# Mutating an antibody Fv against a GIN domain-containing protein

The target is a GIN domain-containing protein from Xanthomonadaceae: LVGSGDLKAREVHGAAEVAKVQSGEIKLHGVAGNIKIGTIGSGDVDIRDVQGNVNVESVASGALNVRKVRGDLSVAHKGSGDIDVSEVSGSTRVPTDK

The starting binder, with its heavy (H:) and light (L:) chains each numbered sequentially: VH: QVQLVQSGAEVKKPGASVKVSCKASGYTFTYSAMHWVRQAPGQGLEWIGKIWNPSGETHFNQKFEDRATLTVDRSTSTVYMELSSLRSEDTAVYYCAKRLVGALAYWGQGTTVTVSS VL: DIQMTQSPSSLSASVGDRVTITCRTSGNVDSKVAWYQQKPGKAPKLLIYNANTLQDAVPSRFSGSGSGTDYTLTISSLQPEDFATYYCQHYYDHPFTFGGGTKVEIK

Backbone model:
């Protein structure tokens, strides 16, 4: 859980899991395992250089930026926020309908 | 590197429409959104709206909702902004811009639209 | 709509001066504030986002602060290339809105 505060992590040797990002900023750069994020409210999430998969359950009004994922990327739900995804080696599943 | 290249300047009469293009390169266009902002001569910046490229879903500043249309051509990585029923106060530089981690980090060069009789 | 009231509208300063620009919002924007620099004939350039996070390649003399409804951009030692117009902007909800701008001129 990350409320309105920020989280920065680099060179994570395992997996990372964040249940909820309210209004804070999350930066996860250089992750060896999988990343799982539950809900992004109005917060901002930047994910780069992931060896595993990236799974995000929901993005409300905040922003999600994902770059350089060797596994798969999925985002199940999207509100009014912005998603920006690039350089995913596996599959990319993002909402394409409202 | 991200590049946003916009179409050239336009001169229009009141009541006409204008369609401005923004061609994107240097990133995965399909999984992103595009924003539009304008700036009247000597004035500040005004957000027009945005389009989610995969679905074409849009959000507008209410001021423009009746007259603005955003569309996307995914095959050419191009977003279009059309403004109809032009008035002299629509004279401005129109920018496309791309959001990165919250804020508008990449901007097109701008397209000058002049509305005069 | 959340309005951004930016002050001052202009200022004159000398190279080396410390410059402070303020932006007051009509409602809480939870630090979802950006600052842009714009030179004549050019598109705006992002300097600061999330109220206090410096965009890549932006000189460290630029800093942002604030919370709630009060936000500040500071230039610690003004350089010749910093004479420009600066805008604050919120991106908390739609519509995004900008402050009226602050023109920084050489004294």
């Amino acid at each position: 859980l990350v409320g309105s505060g920020d989280l920065k992590a680099r060179e994570v040797h395992g997996a990372a899991e964040v249940a909820k990002v309210q209004s804070g900023e999350i930066k996860l750069h250089g992750v060896a395992g999988n990343i799982k994020i539950g809900t992004i409210g109005s917060g901002d999430v930047d994910i780069r250089d992931v060896q595993g998969n990236v799974n995000v359950e929901s993005v409300a009004s905040g922003a999600l930026n994902v770059r350089k994922v060797r596994g798969d990327l999925s985002v199940a739900h999207k509100g009014s926020g912005d998603i920006d995804v690039s350089e995913v080696s596996g599959s990319t599943r993002v909402p394409t309908d409202k | 590197q991200v590049q946003l290249v916009q179409s050239g300047a336009e001169v229009k009469k009141p009541g006409a429409s204008v369609k401005v293009s923004c061609k994107a390169s240097g990133y995965t266009f399909t999984y992103s959104a595009m924003h539009w902002v304008r700036q009247a001569p000597g004035q500040g910046l005004e957000w027009i709206g945005k389009i989610w490229n995969p679905s074409g879903e849009t959000h507008f500043n209410q001021k423009f909702e009746d007259r603005a249309t955003l569309t996307v051509d995914r095959s050419t990585s191009t977003v279009y902004m059309e403004l109809s029923s032009l008035r002299s106060e629509d004279t401005a530089v129109y920018y496309c811009a791309k959001r990165l981690v919250g804020a508008l980090a990449y901007w097109g060069q701008g397209t000058t639209v002049t509305v005069s009789s | 709509d959340i309005q951004m009231t930016q002050s001052p509208s202009s200022l004159s300063a000398s190279v080396g001066d410390r410059v402070t620009i303020t932006c007051r919002t009509s409602g809480n924007v939870d630090s979802k504030v950006a600052w842009y620099q714009q030179k004549p004939g050019k598109a705006p350039k992002l300097l600061i986002y999330n109220a206090n996070t410096l965009q890549d390649a932006v000189p460290s003399r630029f800093s942002g602060s604030g919370s709630g409804t009060d936000y500040t951009l500071t230039i610690s030692s003004l350089q010749p290339e910093d004479f420009a117009t600066y805008y604050c902007q919120h991106y908390y909800d739609h519509p995004f809105t900008f402050g009226g701008g602050t023109k920084v001129e050489i004294k």

Every structure and every change in binding described here is a computed prediction, not a measurement.

## Step 1: arginine in place of H:Ser55

Suppose arginine replaces H:Ser55 in CDR-H2: what happens to binding? It is predicted to weaken. The serine rests against the target's Thr96, whereas the arginine variant cannot be placed on the target reliably. A long, charged side chain may fit poorly here, but there are no dependable contacts to confirm that. The starting design remains the baseline.

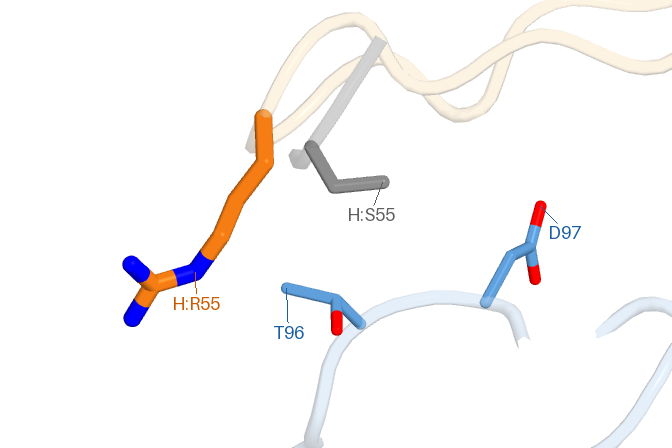
Arginine in place of H:Ser55 near the target's Thr96 and Asp97, with the old side chain gray, the new one orange and target residues blue. Dashes in these pictures mark polar contacts in a single prediction; the text counts only contacts that most of the models share.

## Step 2: valine in place of H:Tyr31, arginine in place of L:Lys32

How do valine at H:31 and arginine at L:32 alter recognition of the target? Predicted recognition worsens, and neither is kept. In CDR-H1, H:Tyr31 forms a backbone-to-backbone hydrogen bond with the target's Val85 and lies against Val85, Thr92 and Val94. In CDR-L1, L:Lys32 bonds to the backbone of the target's Ser23 and forms a salt bridge with Asp44. The variant's arrangement is uncertain, and neither mutation can be singled out.

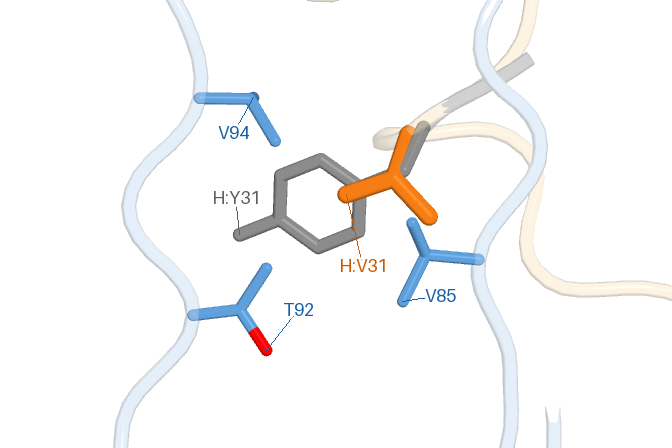
Valine in place of H:Tyr31, with the target's Val85, Thr92 and Val94.

## Step 3: asparagine in place of H:Ala33

Would you expect asparagine at H:33, in CDR-H1, to destabilise the complex? No, the modelled complex is stabilised, and this becomes the baseline. Alanine only grazes the target's Asp82 and Ile83. Asparagine reaches further, settling against Asp82 and hydrogen bonding to the backbone of Ile83. The gain plausibly comes from giving a polar group on this strand a partner, which a methyl group cannot do.

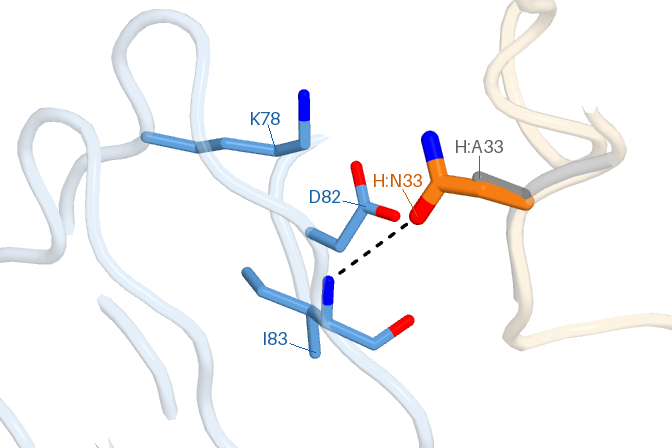
Asparagine in place of H:Ala33, with the target's Lys78, Asp82 and Ile83.

## Step 4: glutamate in place of L:Tyr49

What does glutamate at the framework position L:49 do to the interaction? The computed interaction is enhanced, and the mutation is carried forward. In the baseline, tyrosine makes only glancing contact with the target's Glu25 and Lys27. The new glutamate sits close to Glu25, where like charges should repel. The positive Lys27 might compensate, but no salt bridge appears, so the contacts do not explain the gain.

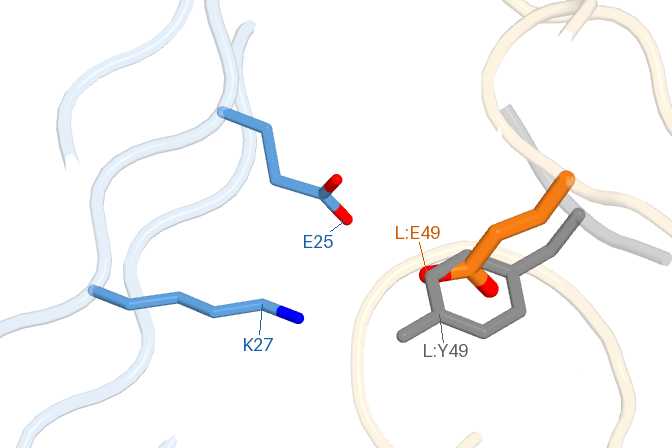
Glutamate in place of L:Tyr49, with the target's Glu25 and Lys27.

## Step 5: aspartate in place of H:Leu100

Where does a variant with aspartate at H:100, in CDR-H3, land relative to the baseline? Below it in predicted binding, so leucine stays. Both residues hydrogen bond through their backbone to the target's Asn65, so that contact does not explain the loss. Perhaps a carboxylate pays too much to shed water beside this largely acidic surface.

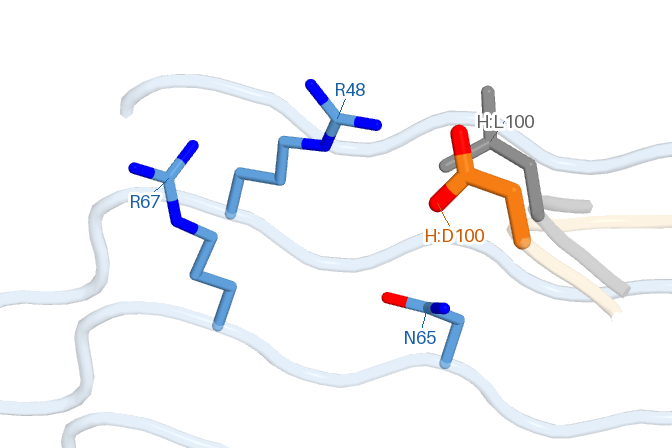
Aspartate in place of H:Leu100, with the target's Arg48, Asn65 and Arg67.

## Step 6: isoleucine in place of H:Tyr31, asparagine in place of H:Ser55

Suppose isoleucine enters at H:31 and asparagine at H:55: what happens to binding? It is expected to improve, and both join the baseline. Isoleucine preserves the backbone bond to the target's Val85 and the packing against Val85 and Val94, though it gives up Thr92. Asparagine touches the target's Thr96, as serine does.

Nearby, H:Trp52 moves its hydrogen bond from the backbone of the target's Pro95 to that of Ile83 and now leans on Pro95, while L:Glu49 comes to rest against the target's Glu25. A branched hydrocarbon should suit the valine patch, but neither mutation can take the credit alone.

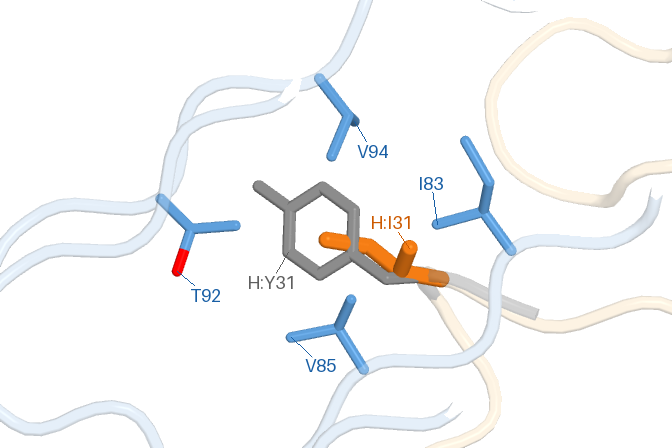
Isoleucine in place of H:Tyr31, with the target's Ile83, Val85, Thr92 and Val94.

## Step 7: tyrosine in place of L:Asp30

How does tyrosine at L:30, in CDR-L1, alter recognition? Predicted recognition is about the same, and the baseline stands. Aspartate lies against Ser23 in a target loop, which tyrosine only brushes, and L:Glu49 loses its packing with the target's Glu25. That such different side chains perform alike suggests this position contributes little.

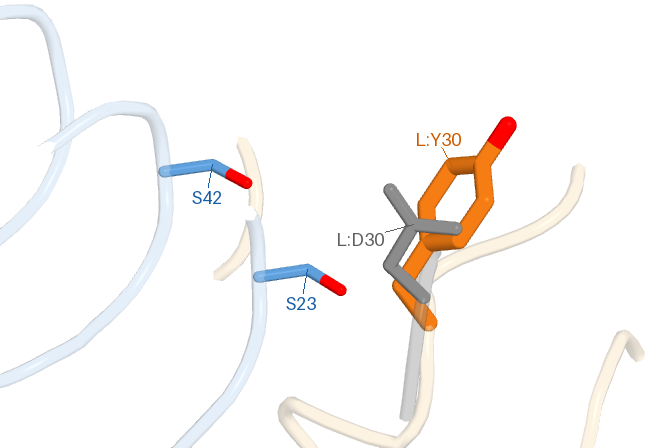
Tyrosine in place of L:Asp30, with the target's Ser23 and Ser42.

## Step 8: aspartate in place of H:Leu100, proline in place of H:Val101

Would you expect aspartate at H:100 with proline at H:101 to destabilise the complex? Yes, that is the prediction, and both are dropped. Position H:100 loses its backbone bond to the target's Asn65, and the aspartate forms a salt bridge with Arg48 while approaching the like-charged Asp46. Valine contacts the target's Glu25 and Asp46, whereas proline contacts Asp44 and Asp46. L:Glu49 trades its Glu25 packing for a salt bridge with the target's Lys27. Repulsion may offset the new bridges, though this pair cannot isolate the cause.

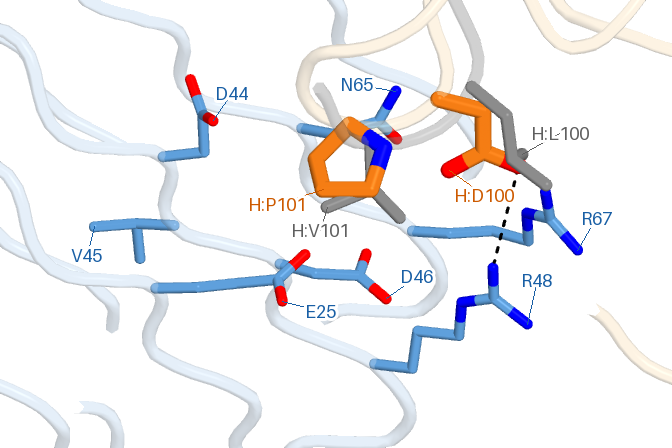
Aspartate and proline in place of H:Leu100 and H:Val101, with the target's Glu25, Asp44, Asp46, Arg48 and Asn65.

## Step 9: aspartate in place of H:Leu100

What does aspartate alone at H:100 do to the interaction, now that the baseline includes H:Ile31 and H:Asn55? The computed interaction is greatly diminished, so leucine remains. A salt bridge with the target's Arg48 replaces the backbone bond to Asn65. The target's Glu25 gains a hydrogen bond from L:Asn50 and loses its packing with L:Glu49. A new salt bridge evidently need not repay the cost of exchanging a nonpolar side chain for a charged one.

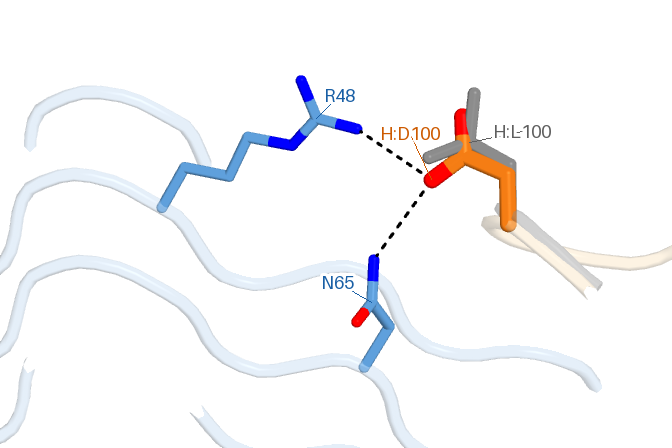
Aspartate in place of H:Leu100, with the target's Arg48 and Asn65.

## Step 10: serine in place of H:Thr28

Where does serine at H:28, in CDR-H1, leave the binder relative to the baseline? On par in predicted binding, and threonine is retained. Both residues sit against the target's Ser86, so threonine's extra methyl group appears to add little.

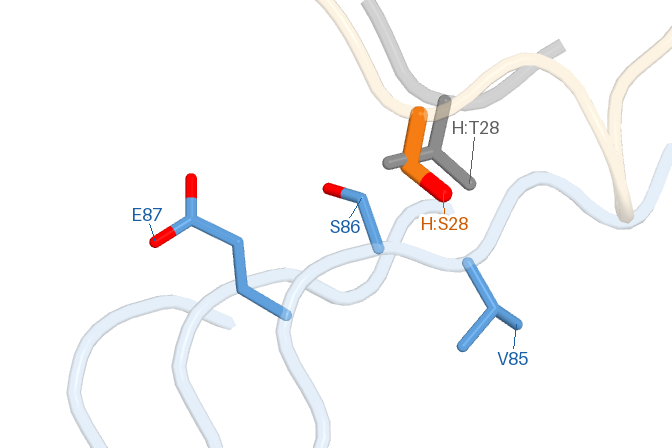
Serine in place of H:Thr28, with the target's Val85, Ser86 and Glu87.

## Step 11: serine in place of H:Thr28, aspartate in place of H:Leu100

Suppose serine at H:28 and aspartate at H:100 arrive together: what happens to binding? It is predicted to weaken, and the baseline holds. Their respective contacts with the target's Ser86 and Asn65 persist, while its Glu25 again gains a bond from L:Asn50 and loses packing with L:Glu49. Since the serine alone is neutral and the aspartate alone is harmful, aspartate is the likely cause.

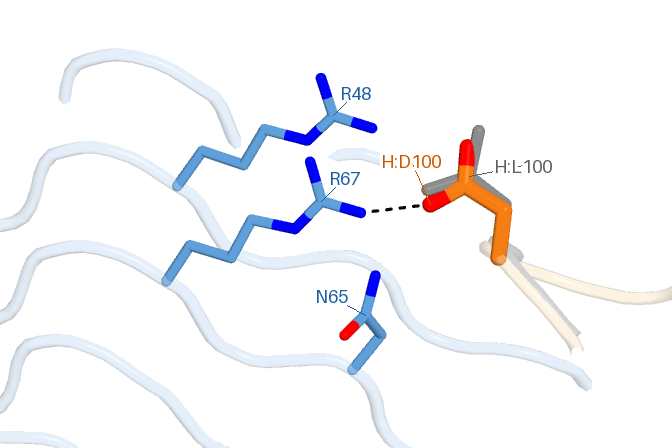
Aspartate in place of H:Leu100, with the target's Arg48, Asn65 and Arg67.

## Step 12: alanine in place of H:Ile31

How does alanine at H:31 alter recognition? Modelled recognition worsens sharply, so isoleucine stays. Alanine keeps the backbone bond to the target's Val85 and still touches Val85 and Val94, but its neighbours shift. H:Trp52 returns its hydrogen bond from the target's Ile83 to Pro95 and stops packing on that proline, and H:Glu57 loses a salt bridge with the target's Lys78.

New contacts, from H:Ser32 to the target's Asp84 and from H:Asn55 to the backbone of its Asp97, do not compensate. A larger side chain probably covers the valine patch better and helps seat the neighbouring loop.

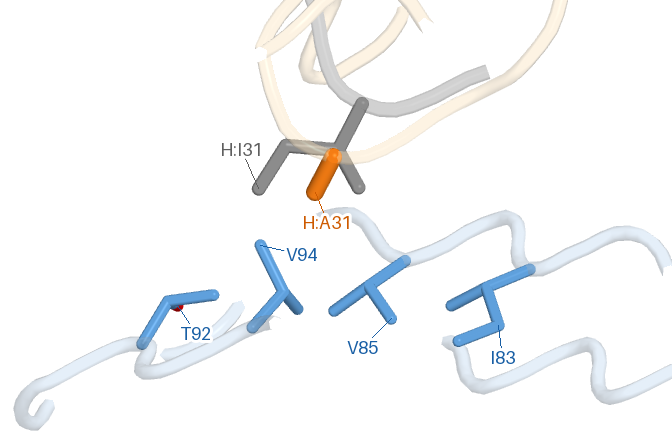
Alanine in place of H:Ile31, with the target's Ile83, Val85, Thr92 and Val94.

## Step 13: proline in place of H:Val101, tyrosine in place of L:Asp30

Would you expect proline at H:101 with tyrosine at L:30 to destabilise the complex? No, predicted stability hardly changes, and neither is adopted. Proline exchanges the target's Glu25 for Asp44 while keeping Asp46, and tyrosine maintains contact with Ser23. H:Leu100 now rests against the target's Asn65 instead of bonding to it, and L:Glu49 swaps its packing on the target's Glu25 for a salt bridge with Lys27. Proline thus seems tolerated, which points to aspartate as the problem in step 8.

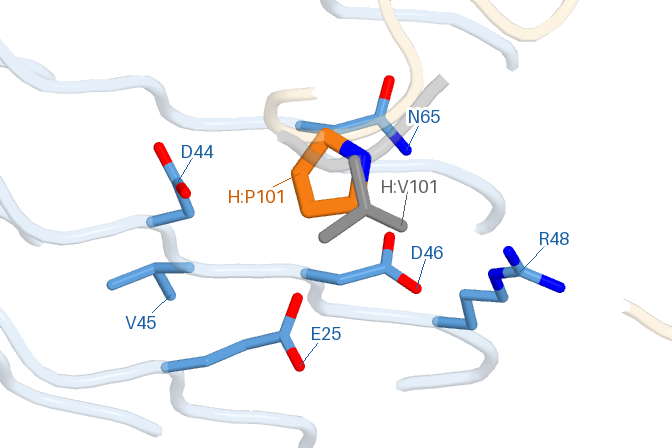
Proline in place of H:Val101, with the target's Glu25, Asp44, Asp46 and Asn65.

## Step 14: isoleucine in place of L:Asn50

What does isoleucine at L:50, in CDR-L2, do to the interaction? The predicted interaction is diminished, and asparagine is kept. Asparagine hydrogen bonds to the target's Asp6 and touches Glu25, while isoleucine only packs against Gly24 and Glu25. L:Lys32 gains a bond to the backbone of the target's Ser42, and L:Glu49 loses its Glu25 packing. These acidic target residues probably prefer a neighbour that can donate a hydrogen bond.

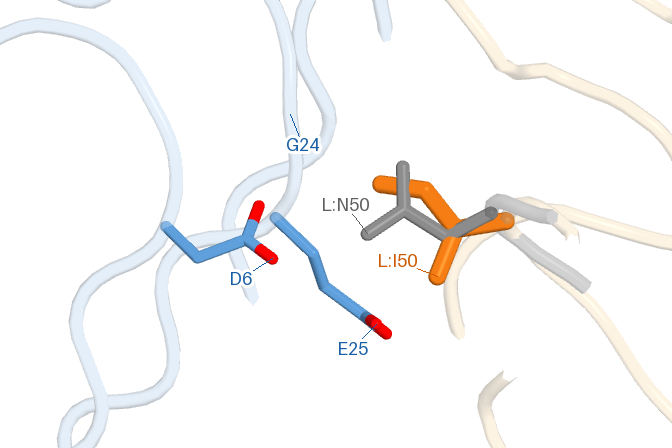
Isoleucine in place of L:Asn50, with the target's Asp6, Gly24 and Glu25.

## Step 15: tyrosine in place of H:Val101

Where does a variant with tyrosine at H:101 land relative to the baseline? Far below it in predicted binding, so valine stays. Valine fits against the target's Glu25 and Asp46. Tyrosine spreads over Lys27, Asp46 and Arg48, hydrogen bonding to Arg48 and, through its backbone, to Asn65. However, H:Trp52 loses its bond to the target's Ile83 and its packing on Pro95, and L:Glu49 no longer packs on Glu25. The bulky ring may win local contacts by displacing the rest of the interface.

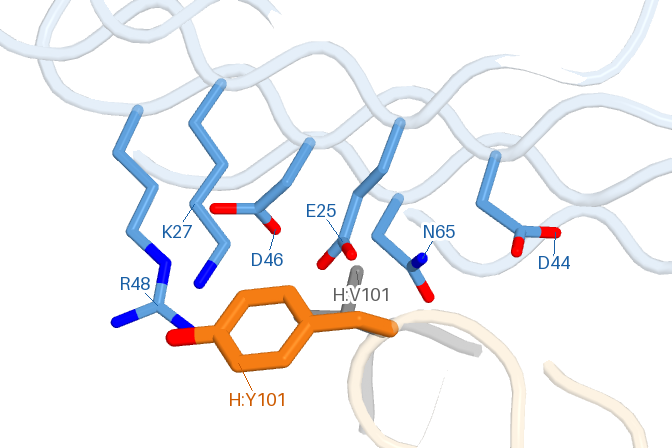
Tyrosine in place of H:Val101, with the target's Glu25, Lys27, Asp46, Arg48 and Asn65.

## The final design and what the target wants

The best design comes from step 6 and is predicted to bind far better than the start. It carries H:Ile31, H:Asn33, H:Asn55 and L:Glu49: VH: QVQLVQSGAEVKKPGASVKVSCKASGYTFTISNMHWVRQAPGQGLEWIGKIWNPNGETHFNQKFEDRATLTVDRSTSTVYMELSSLRSEDTAVYYCAKRLVGALAYWGQGTTVTVSS VL: DIQMTQSPSSLSASVGDRVTITCRTSGNVDSKVAWYQQKPGKAPKLLIENANTLQDAVPSRFSGSGSGTDYTLTISSLQPEDFATYYCQHYYDHPFTFGGGTKVEIK

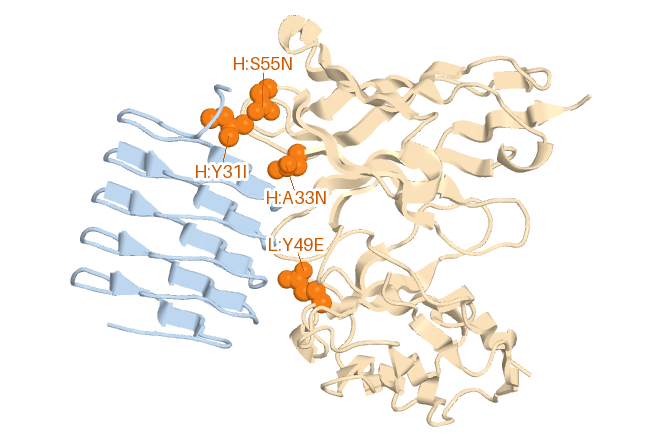
The final complex, with the target pale blue, the binder pale orange and side chains that differ from the start as orange spheres.

The predictions favor a binder that meets the target's acidic strands with positive charges and hydrogen bond donors. H:Lys50, H:Arg99 and H:His35 engage the target's Asp82, H:Lys98 pairs with its Asp84, and L:Lys32 and H:Arg99 pair with its Asp44. H:Trp52 lies across the target's Lys78, Ile83 and Val94 to Thr96. These roles rest on modelled contacts, as none of these binder residues is mutated alone.

Among the mutated positions, the predictions favor a sizeable hydrophobic residue at H:31, hydrogen-bonding amides at H:33 and L:50, leucine over aspartate at H:100, and a compact residue at H:101. Glutamate is favored at L:49 for unclear reasons, asparagine is accommodated at H:55, and H:28 and L:30 tolerate the alternatives tried. The predictions argue against alanine at H:31, arginine at H:55, isoleucine at L:50 and tyrosine at H:101, and against aspartate at H:100 even when it forms a salt bridge.